User: What chemical problem does this site on bacterial pyrimidine/purine nucleoside phosphorylase pose for a nanobody?
Target: MSDKFDNVSVGKKANVFFDGKCVSHSVFFPDGSRKTVGVILPGSQLTFNVGAPELMEITSGTCDVKIAGEAAFKTYTAGTSFKVAENGSFDIHAKDEVNYVCSFG
Starting nanobody: QVQLVESGGGLVRTGGSLRLSCAASGSISGNYYMKWYRQAPGLQREWIATILGDGTVFYASSVEGRFTGSRENEETVYLYLNNLEPEDTAVYYCEVVDDGERRDYWGQGTQVTVSS

Predicted starting complex, target first:
Amino acid sequence: MSDKFDNVSVGKKANVFFDGKCVSHSVFFPDGSRKTVGVILPGSQLTFNVGAPELMEITSGTCDVKIAGEAAFKTYTAGTSFKVAENGSFDIHAKDEVNYVCSFG
Amino acid sequence: QVQLVESGGGLVRTGGSLRLSCAASGSISGNYYMKWYRQAPGLQREWIATILGDGTVFYASSVEGRFTGSRENEETVYLYLNNLEPEDTAVYYCEVVDDGERRDYWGQGTQVTVSS
Repeated sequence: MSDKFDNVSVGKKANVFFDGKCVSHSVFFPDGSRKTVGVILPGSQLTFNVGAPELMEITSGTCDVKIAGEAAFKTYTAGTSFKVAENGSFDIHAKDEVNYVCSFG
Repeated sequence: QVQLVESGGGLVRTGGSLRLSCAASGSISGNYYMKWYRQAPGLQREWIATILGDGTVFYASSVEGRFTGSRENEETVYLYLNNLEPEDTAVYYCEVVDDGERRDYWGQGTQVTVSS
């Protein structure tokens, strides 16, 4: 898989969460879909509440993730992913600098 | 808390035109954009257009220049439906996507019915 997206528009203003511990940019595709590309700073322990269903793909780094309704944290590294249901939530603990791509729908 | 109200739907003949509007009320963060979708009975919801804050518009290929989106202001967008065909019959929905809050909001929809 490519390390880049082609033929996209990028939102110039960042999405900033948790006082800068997570930062992303929205990326718009010609087919009407969007993704966000972001980073979570090392040592962050964050809880995200989501609207639309999400696919979180980890592109670098290591994190432990607990999805609401699951019993325990699981470790995710580059090339792994997890899904979050509509109106769900997840806790993410970044062990180092974690980069990701989030898809919606 | 954001609420969306679509309007402008109705019954029109093949070849007719309509203007749909979507008005948002409430506070939206600085990273938002508005989208139009439609859903015919028994079908999946279909994306039609995305309207960015600066007025830039992306369109689905299925509407091939027949539909035009525009932004009136920060709270209101339009969708102009021209040269309508029976296949365009659907409930048309507006969505506001606020990536700064990781939230989306939907309107109740407005019915468009195109008669042969």

Model: The target's strands and loops mix aromatic rings (F17, F28, F48) with opposite charges (R34, E54), so a binder must cover greasy surface while satisfying polar groups. All structures and binding effects here are computed, not measured. Numbering is sequential along each chain, with no antibody scheme.

User: The starting nanobody is the template. What about I28L, F58L and R102K? I28 in CDR1 has no lasting contact, F58 in CDR2 rests on target S9 and F28, and R102 in CDR3 lies against target F48 and pairs with E54.

Model: This candidate is a better predicted binder and becomes the template. L28 stays uninvolved, and L58 touches target F28. K102 keeps arginine's partners, adding target F17 and a backbone hydrogen bond with G51, while binder R103 bonds to target N49's backbone. The slimmer lysine may fit better, but no replacement is isolated.

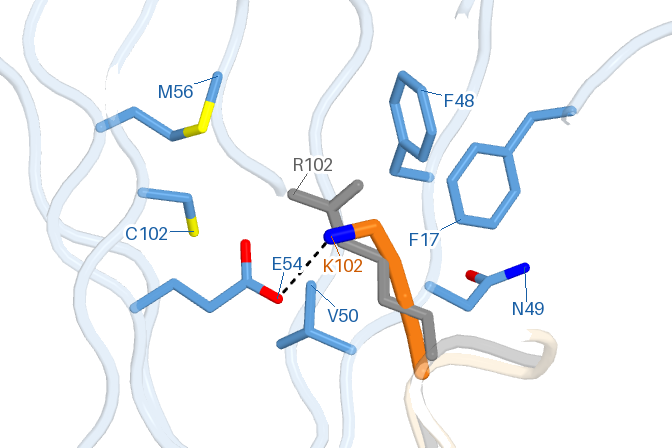
R102K near target F17, F48 and E54, with the old side chain gray, the new one orange and target residues blue. The close-ups each come from a single predicted structure, whose polar contacts are dashed; the text counts only contacts that most of the models share.

User: And D104Y in CDR3? The aspartate hydrogen-bonds to target A52's backbone.

Model: The predicted loss is large, with no reliable binding arrangement. A bulky ring probably cannot reproduce the small carboxylate's bond. The template keeps D104.

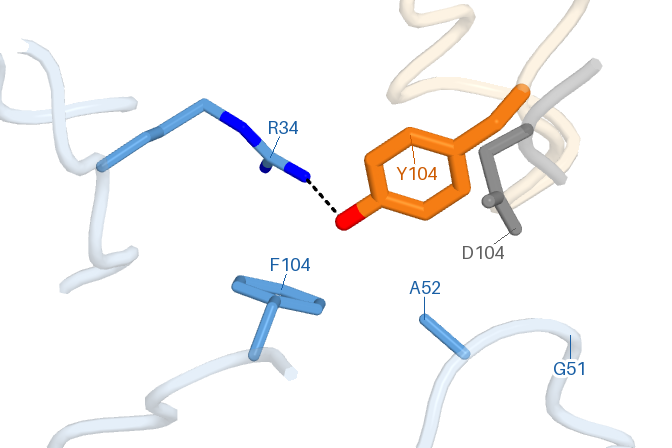
D104Y near target R34, G51, A52 and F104.

User: What does D99Q do? This CDR3 aspartate hydrogen-bonds to target S26 and lies against R34, forming a salt bridge.

Model: It is expected to reduce affinity sharply, and is dropped. The complex cannot be modelled with confidence. Glutamine can hydrogen-bond but is neutral, suggesting that the charge facing target R34 matters.

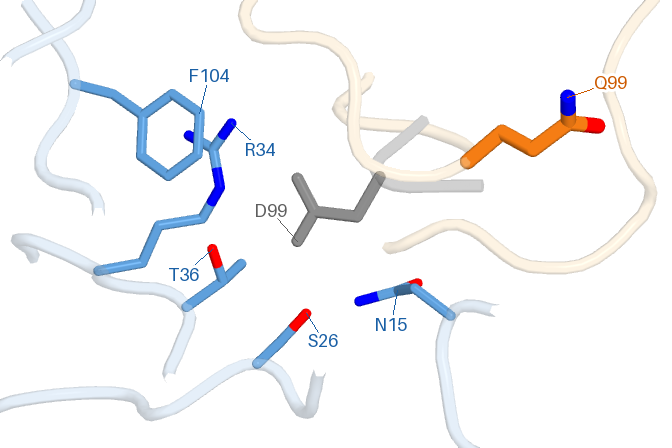
D99Q laid onto the template's pose, near target N15, S26 and R34.

User: How about L58V with D104S? L58 touches target F28, and D104 bonds to target A52's backbone.

Model: The pair is a far poorer predicted binder with no dependable placement, so the template stands. Losing D104 again is a plausible cause, though the shorter valine could contribute.

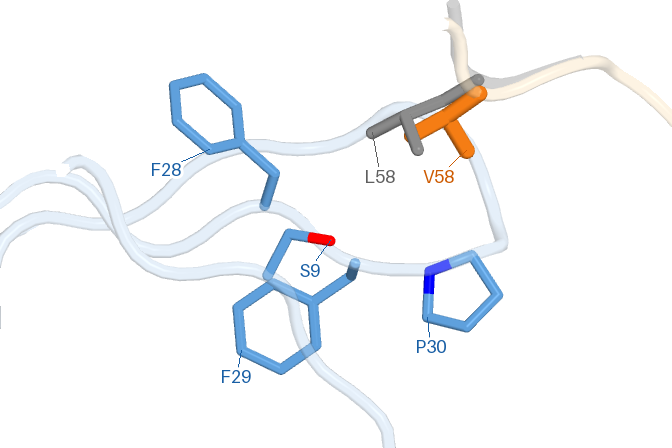
L58V near target S9, F28 and P30.

User: What about G30S and V97F? G30 in CDR1 grazes target K13, and V97 in CDR3 rests against target R34.

Model: The predicted effect is negative, and neither is kept. S30 hydrogen-bonds to target K13, F97 touches target R34 and F104, and binder T50 meets target F28. However, binder D99 shifts its packing from target R34 to N15, and R103 loses its backbone bond. The ring may crowd its neighbours, although serine's share is unknown.

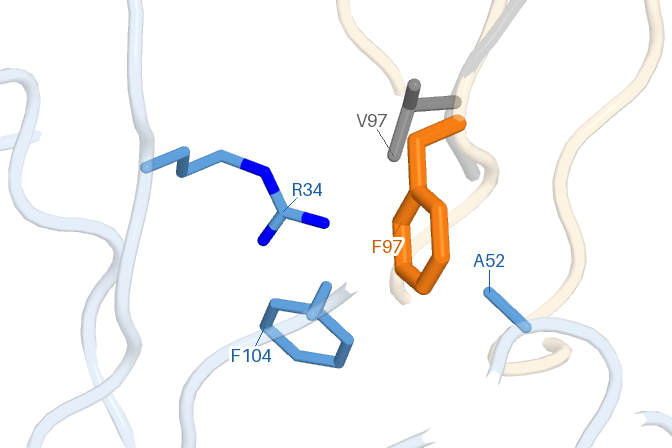
V97F near target R34, A52 and F104.

User: And D99E, at the aspartate that engages target S26 and R34?

Model: This is a predicted gain, giving a new template. E99 keeps both partners and also lies against and hydrogen-bonds to target N15. The extra methylene apparently adds reach while preserving charge. Binder G30's backbone takes over from N31 in bonding to target K13, and binder K35 no longer sits close to the like-charged target R34.

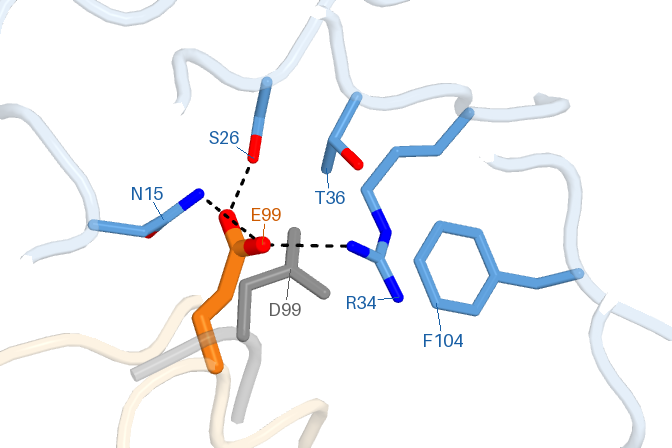
D99E near target N15, S26 and R34.

User: What happens with Y33R? This CDR1 tyrosine lies against target F28 and R34 and hydrogen-bonds to the latter.

Model: Predicted affinity falls steeply, and no credible complex emerges. Tyrosine seems to suit both partners with its ring and hydroxyl, whereas arginine removes the ring and brings positive charge near target R34. Y33 stays.

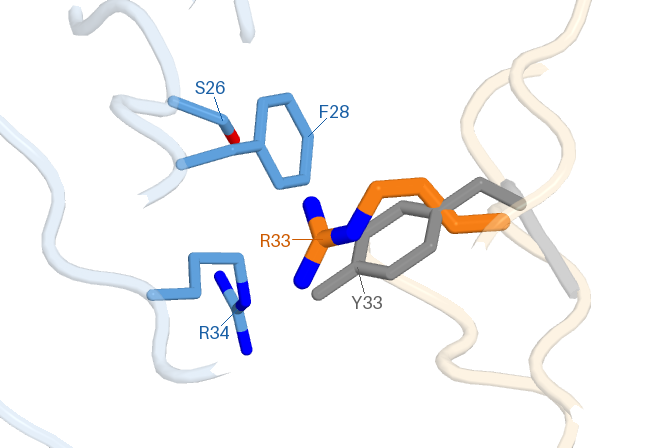
Y33R laid onto the template's pose, near target S26, F28 and R34.

User: What of L58F, E101L and K102R? L58 currently touches target S9 and F28, and E101 in CDR3 has no regular partner. K102 engages target F17, F48, V50, G51 and E54.

Model: Predicted binding is about the same, and the template is unchanged. F58 keeps leucine's contacts, and L101 only brushes target N49. R102 loses target F17 and V50 but retains F48, the G51 backbone bond and the E54 salt bridge. Either positive residue seems workable, so lysine's earlier advantage is uncertain.

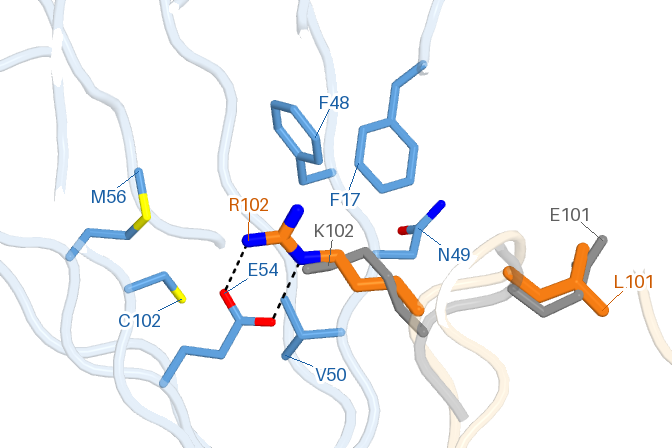
K102R and E101L near target F17, F48, N49 and E54.

User: And N31D, Y33V and E99S? N31 in CDR1 hydrogen-bonds to target N15, Y33 covers target F28 and R34, and E99 links target N15, S26 and R34.

Model: Together they give a large predicted loss and are discarded. With no trustworthy structure, blame cannot be divided, but removing both the ring and the salt bridge probably leaves target R34 poorly partnered.

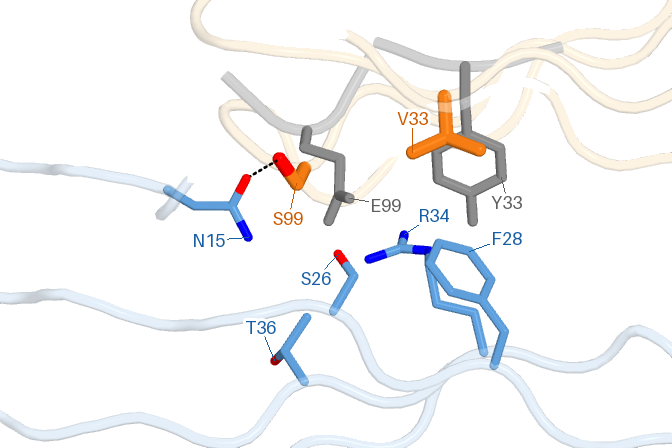
E99S and Y33V near target N15, S26, F28 and R34.

User: What about G100L and E101K in CDR3? G100 only skims target F17, and E101 has no regular partner.

Model: They are expected to enhance affinity greatly, and this candidate becomes the template. L100 settles against target N15 and F17, K101 just grazes target N49, and binder N31 regains contact with target K13. Leucine plausibly buries surface that glycine leaves open, though the charge reversal may also contribute.

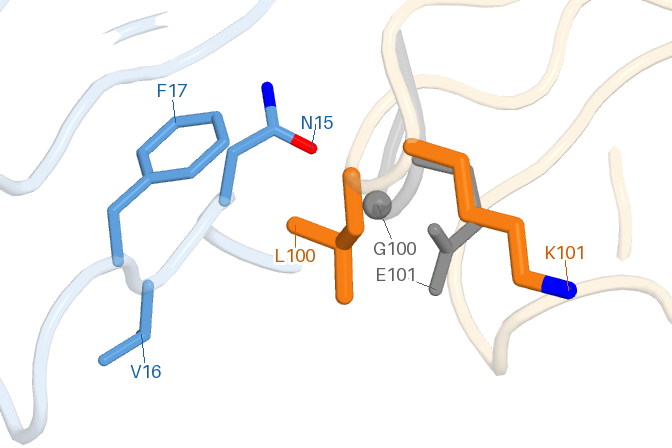
G100L and E101K near target N15, V16 and F17.

User: How does L100Y fare, given leucine's contacts with target N15 and F17?

Model: It is a much poorer predicted binder. Tyrosine touches target V16 instead of either partner, suggesting that the long, flat ring cannot sit where leucine does. L100 remains.

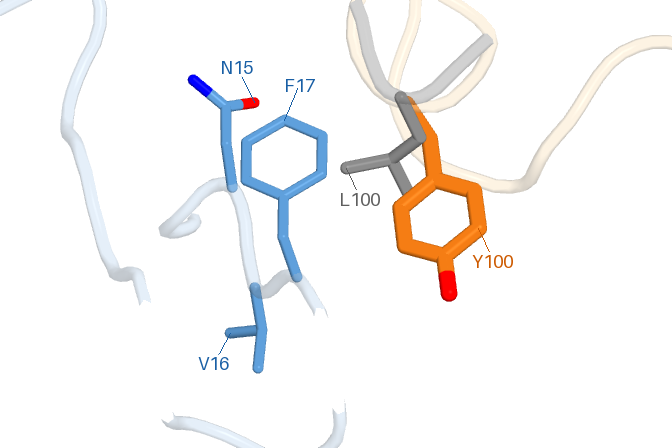
L100Y near target N15, V16 and F17.

User: And L58I, where leucine rests on target S9 and F28?

Model: The predicted effect is neutral, so L58 stays. Isoleucine keeps target F28 but not S9. Framework W47 gains target P30, while binder R103 loses its backbone bond, which in this template goes to target V50. Position 58 appears to accept several sizeable hydrophobic shapes.

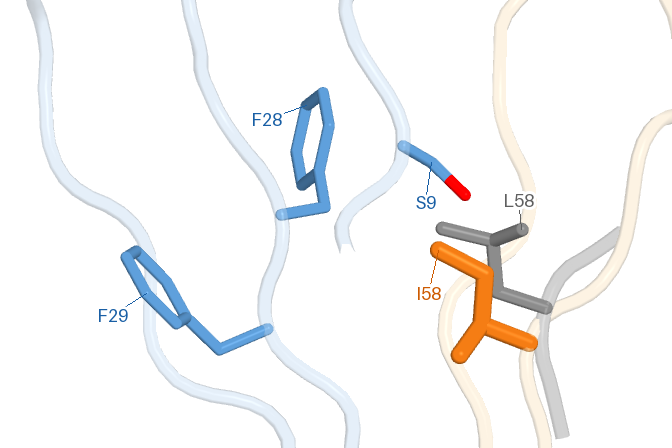
L58I near target S9, F28 and F29.

User: What does T50V do in CDR2? The threonine touches target F28.

Model: The result is a predicted loss, and T50 is retained. Valine still touches target F28, while binder R103's bond to target V50 disappears. That bond also vanishes harmlessly with L58I, so the contacts do not explain this result.

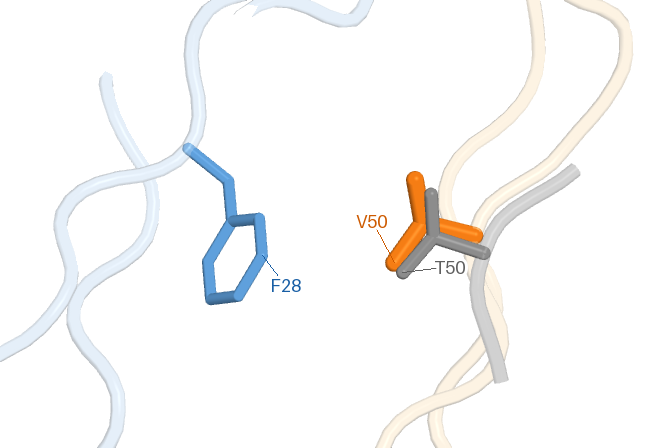
T50V beside target F28.

User: What about E99N, L100V and R103H in CDR3? E99 engages target N15, S26 and R34, L100 covers target N15 and F17, and R103 bonds to target V50's backbone.

Model: The predicted effect is strongly negative, leaving no convincing pose and the same template. Neutralizing position 99 might suffice, as D99Q suggests, but the other replacements could add to the damage.

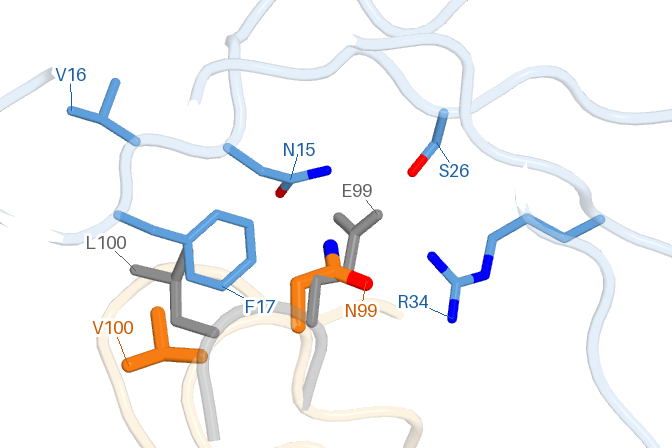
E99N and L100V laid onto the template's pose, near target N15, F17, S26 and R34.

User: And G30Y with Y33D? G30's backbone bonds to target K13, and Y33 lies on target F28 and R34.

Model: This pair is expected to reduce affinity heavily and is not adopted. Its placement is unresolved. Aspartate could attract target R34 but probably cannot replace the ring against F28, and G30Y's share is unknown.

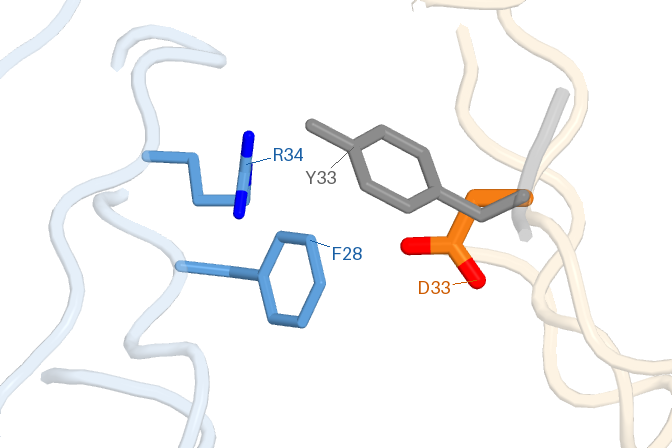
Y33D laid onto the template's pose, near target F28 and R34.

User: How about R103Y alone, at the arginine bonded to target V50's backbone?

Model: It is a poorer predicted binder, so R103 stays. Tyrosine rests on target G51 without that bond. Arginine's charge or flexible reach may suit this loop better, since losing the bond is not always costly.

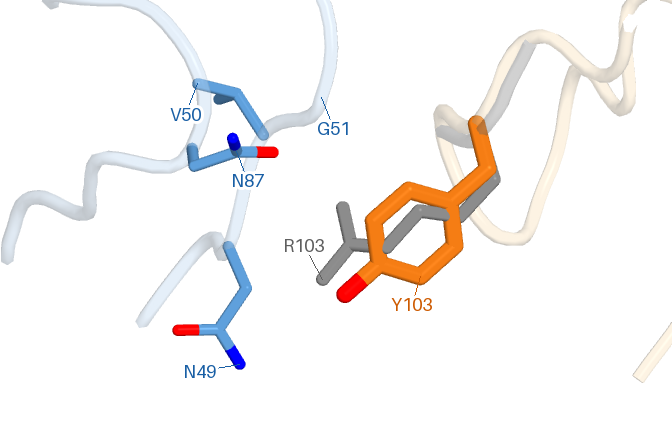
R103Y near target N49, V50 and G51.

User: What of Y33E, K35R and L100Y? Y33 contacts target F28 and R34, K35 in CDR1 bonds to target G32's backbone, and L100 covers target N15 and F17.

Model: A large predicted loss follows, with no reliable complex, and the template holds. L100Y is damaging by itself, and losing Y33's ring probably compounds that. K35R cannot be judged separately.

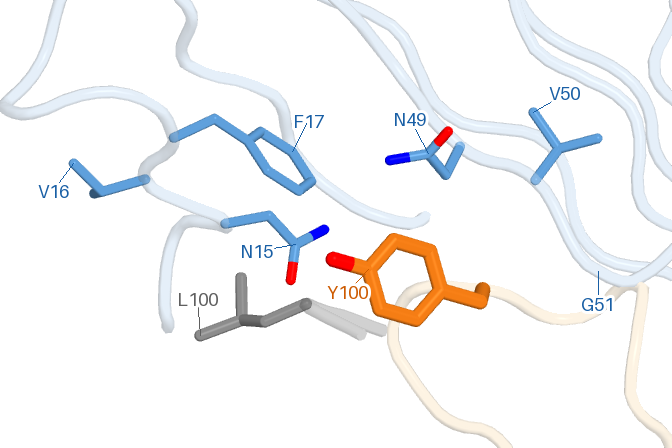
L100Y laid onto the template's pose, near target N15, V16 and F17.

User: And K101N, where lysine only brushes target N49?

Model: Predicted affinity is essentially unchanged, and K101 stays. Asparagine finds no lasting partner. A positive charge thus seems unnecessary here, pointing toward L100 as the source of the earlier predicted gain, although removing E101's negative charge could also have helped.

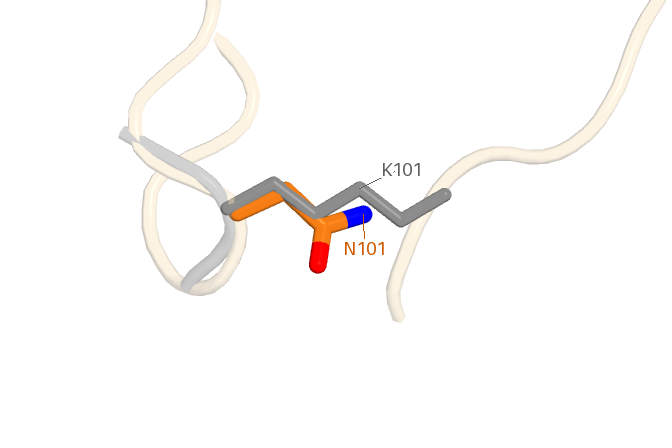
K101N, with no target residue close enough to be drawn.

User: Which design comes out best overall?

Model: The current template, carrying I28L, F58L, D99E, G100L, E101K and R102K, is a far better predicted binder than the start, with a confidently modelled interface.
Its sequence: QVQLVESGGGLVRTGGSLRLSCAASGSLSGNYYMKWYRQAPGLQREWIATILGDGTVLYASSVEGRFTGSRENEETVYLYLNNLEPEDTAVYYCEVVDELKKRDYWGQGTQVTVSS

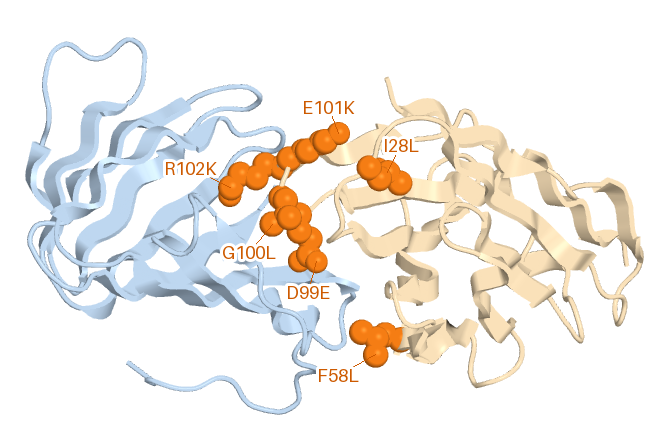
The whole final complex, with the target pale blue, the binder pale orange and side chains that differ from the start as orange spheres.

User: What does this target want from a binder?

Model: The predictions favor surrounding target R34 with tyrosine at binder position 33 and an acid at 99, preferably glutamate, which also bonds to target S26. They favor leucine at 100 against target N15 and F17, and lysine or arginine at 102, lying along target F48 and pairing with E54. Beside the target loop spanning V50 to A52, they favor keeping binder R103 and D104.

Binder T50, L52 and a sizeable hydrophobic residue at 58 cover target F28, while G30, N31, K35 and W47 supply supporting contacts. Position 101 appears tolerant. The predictions argue against neutralizing 99, removing the ring at 33, putting valine at 50, or placing tyrosine at 100, 103 or 104.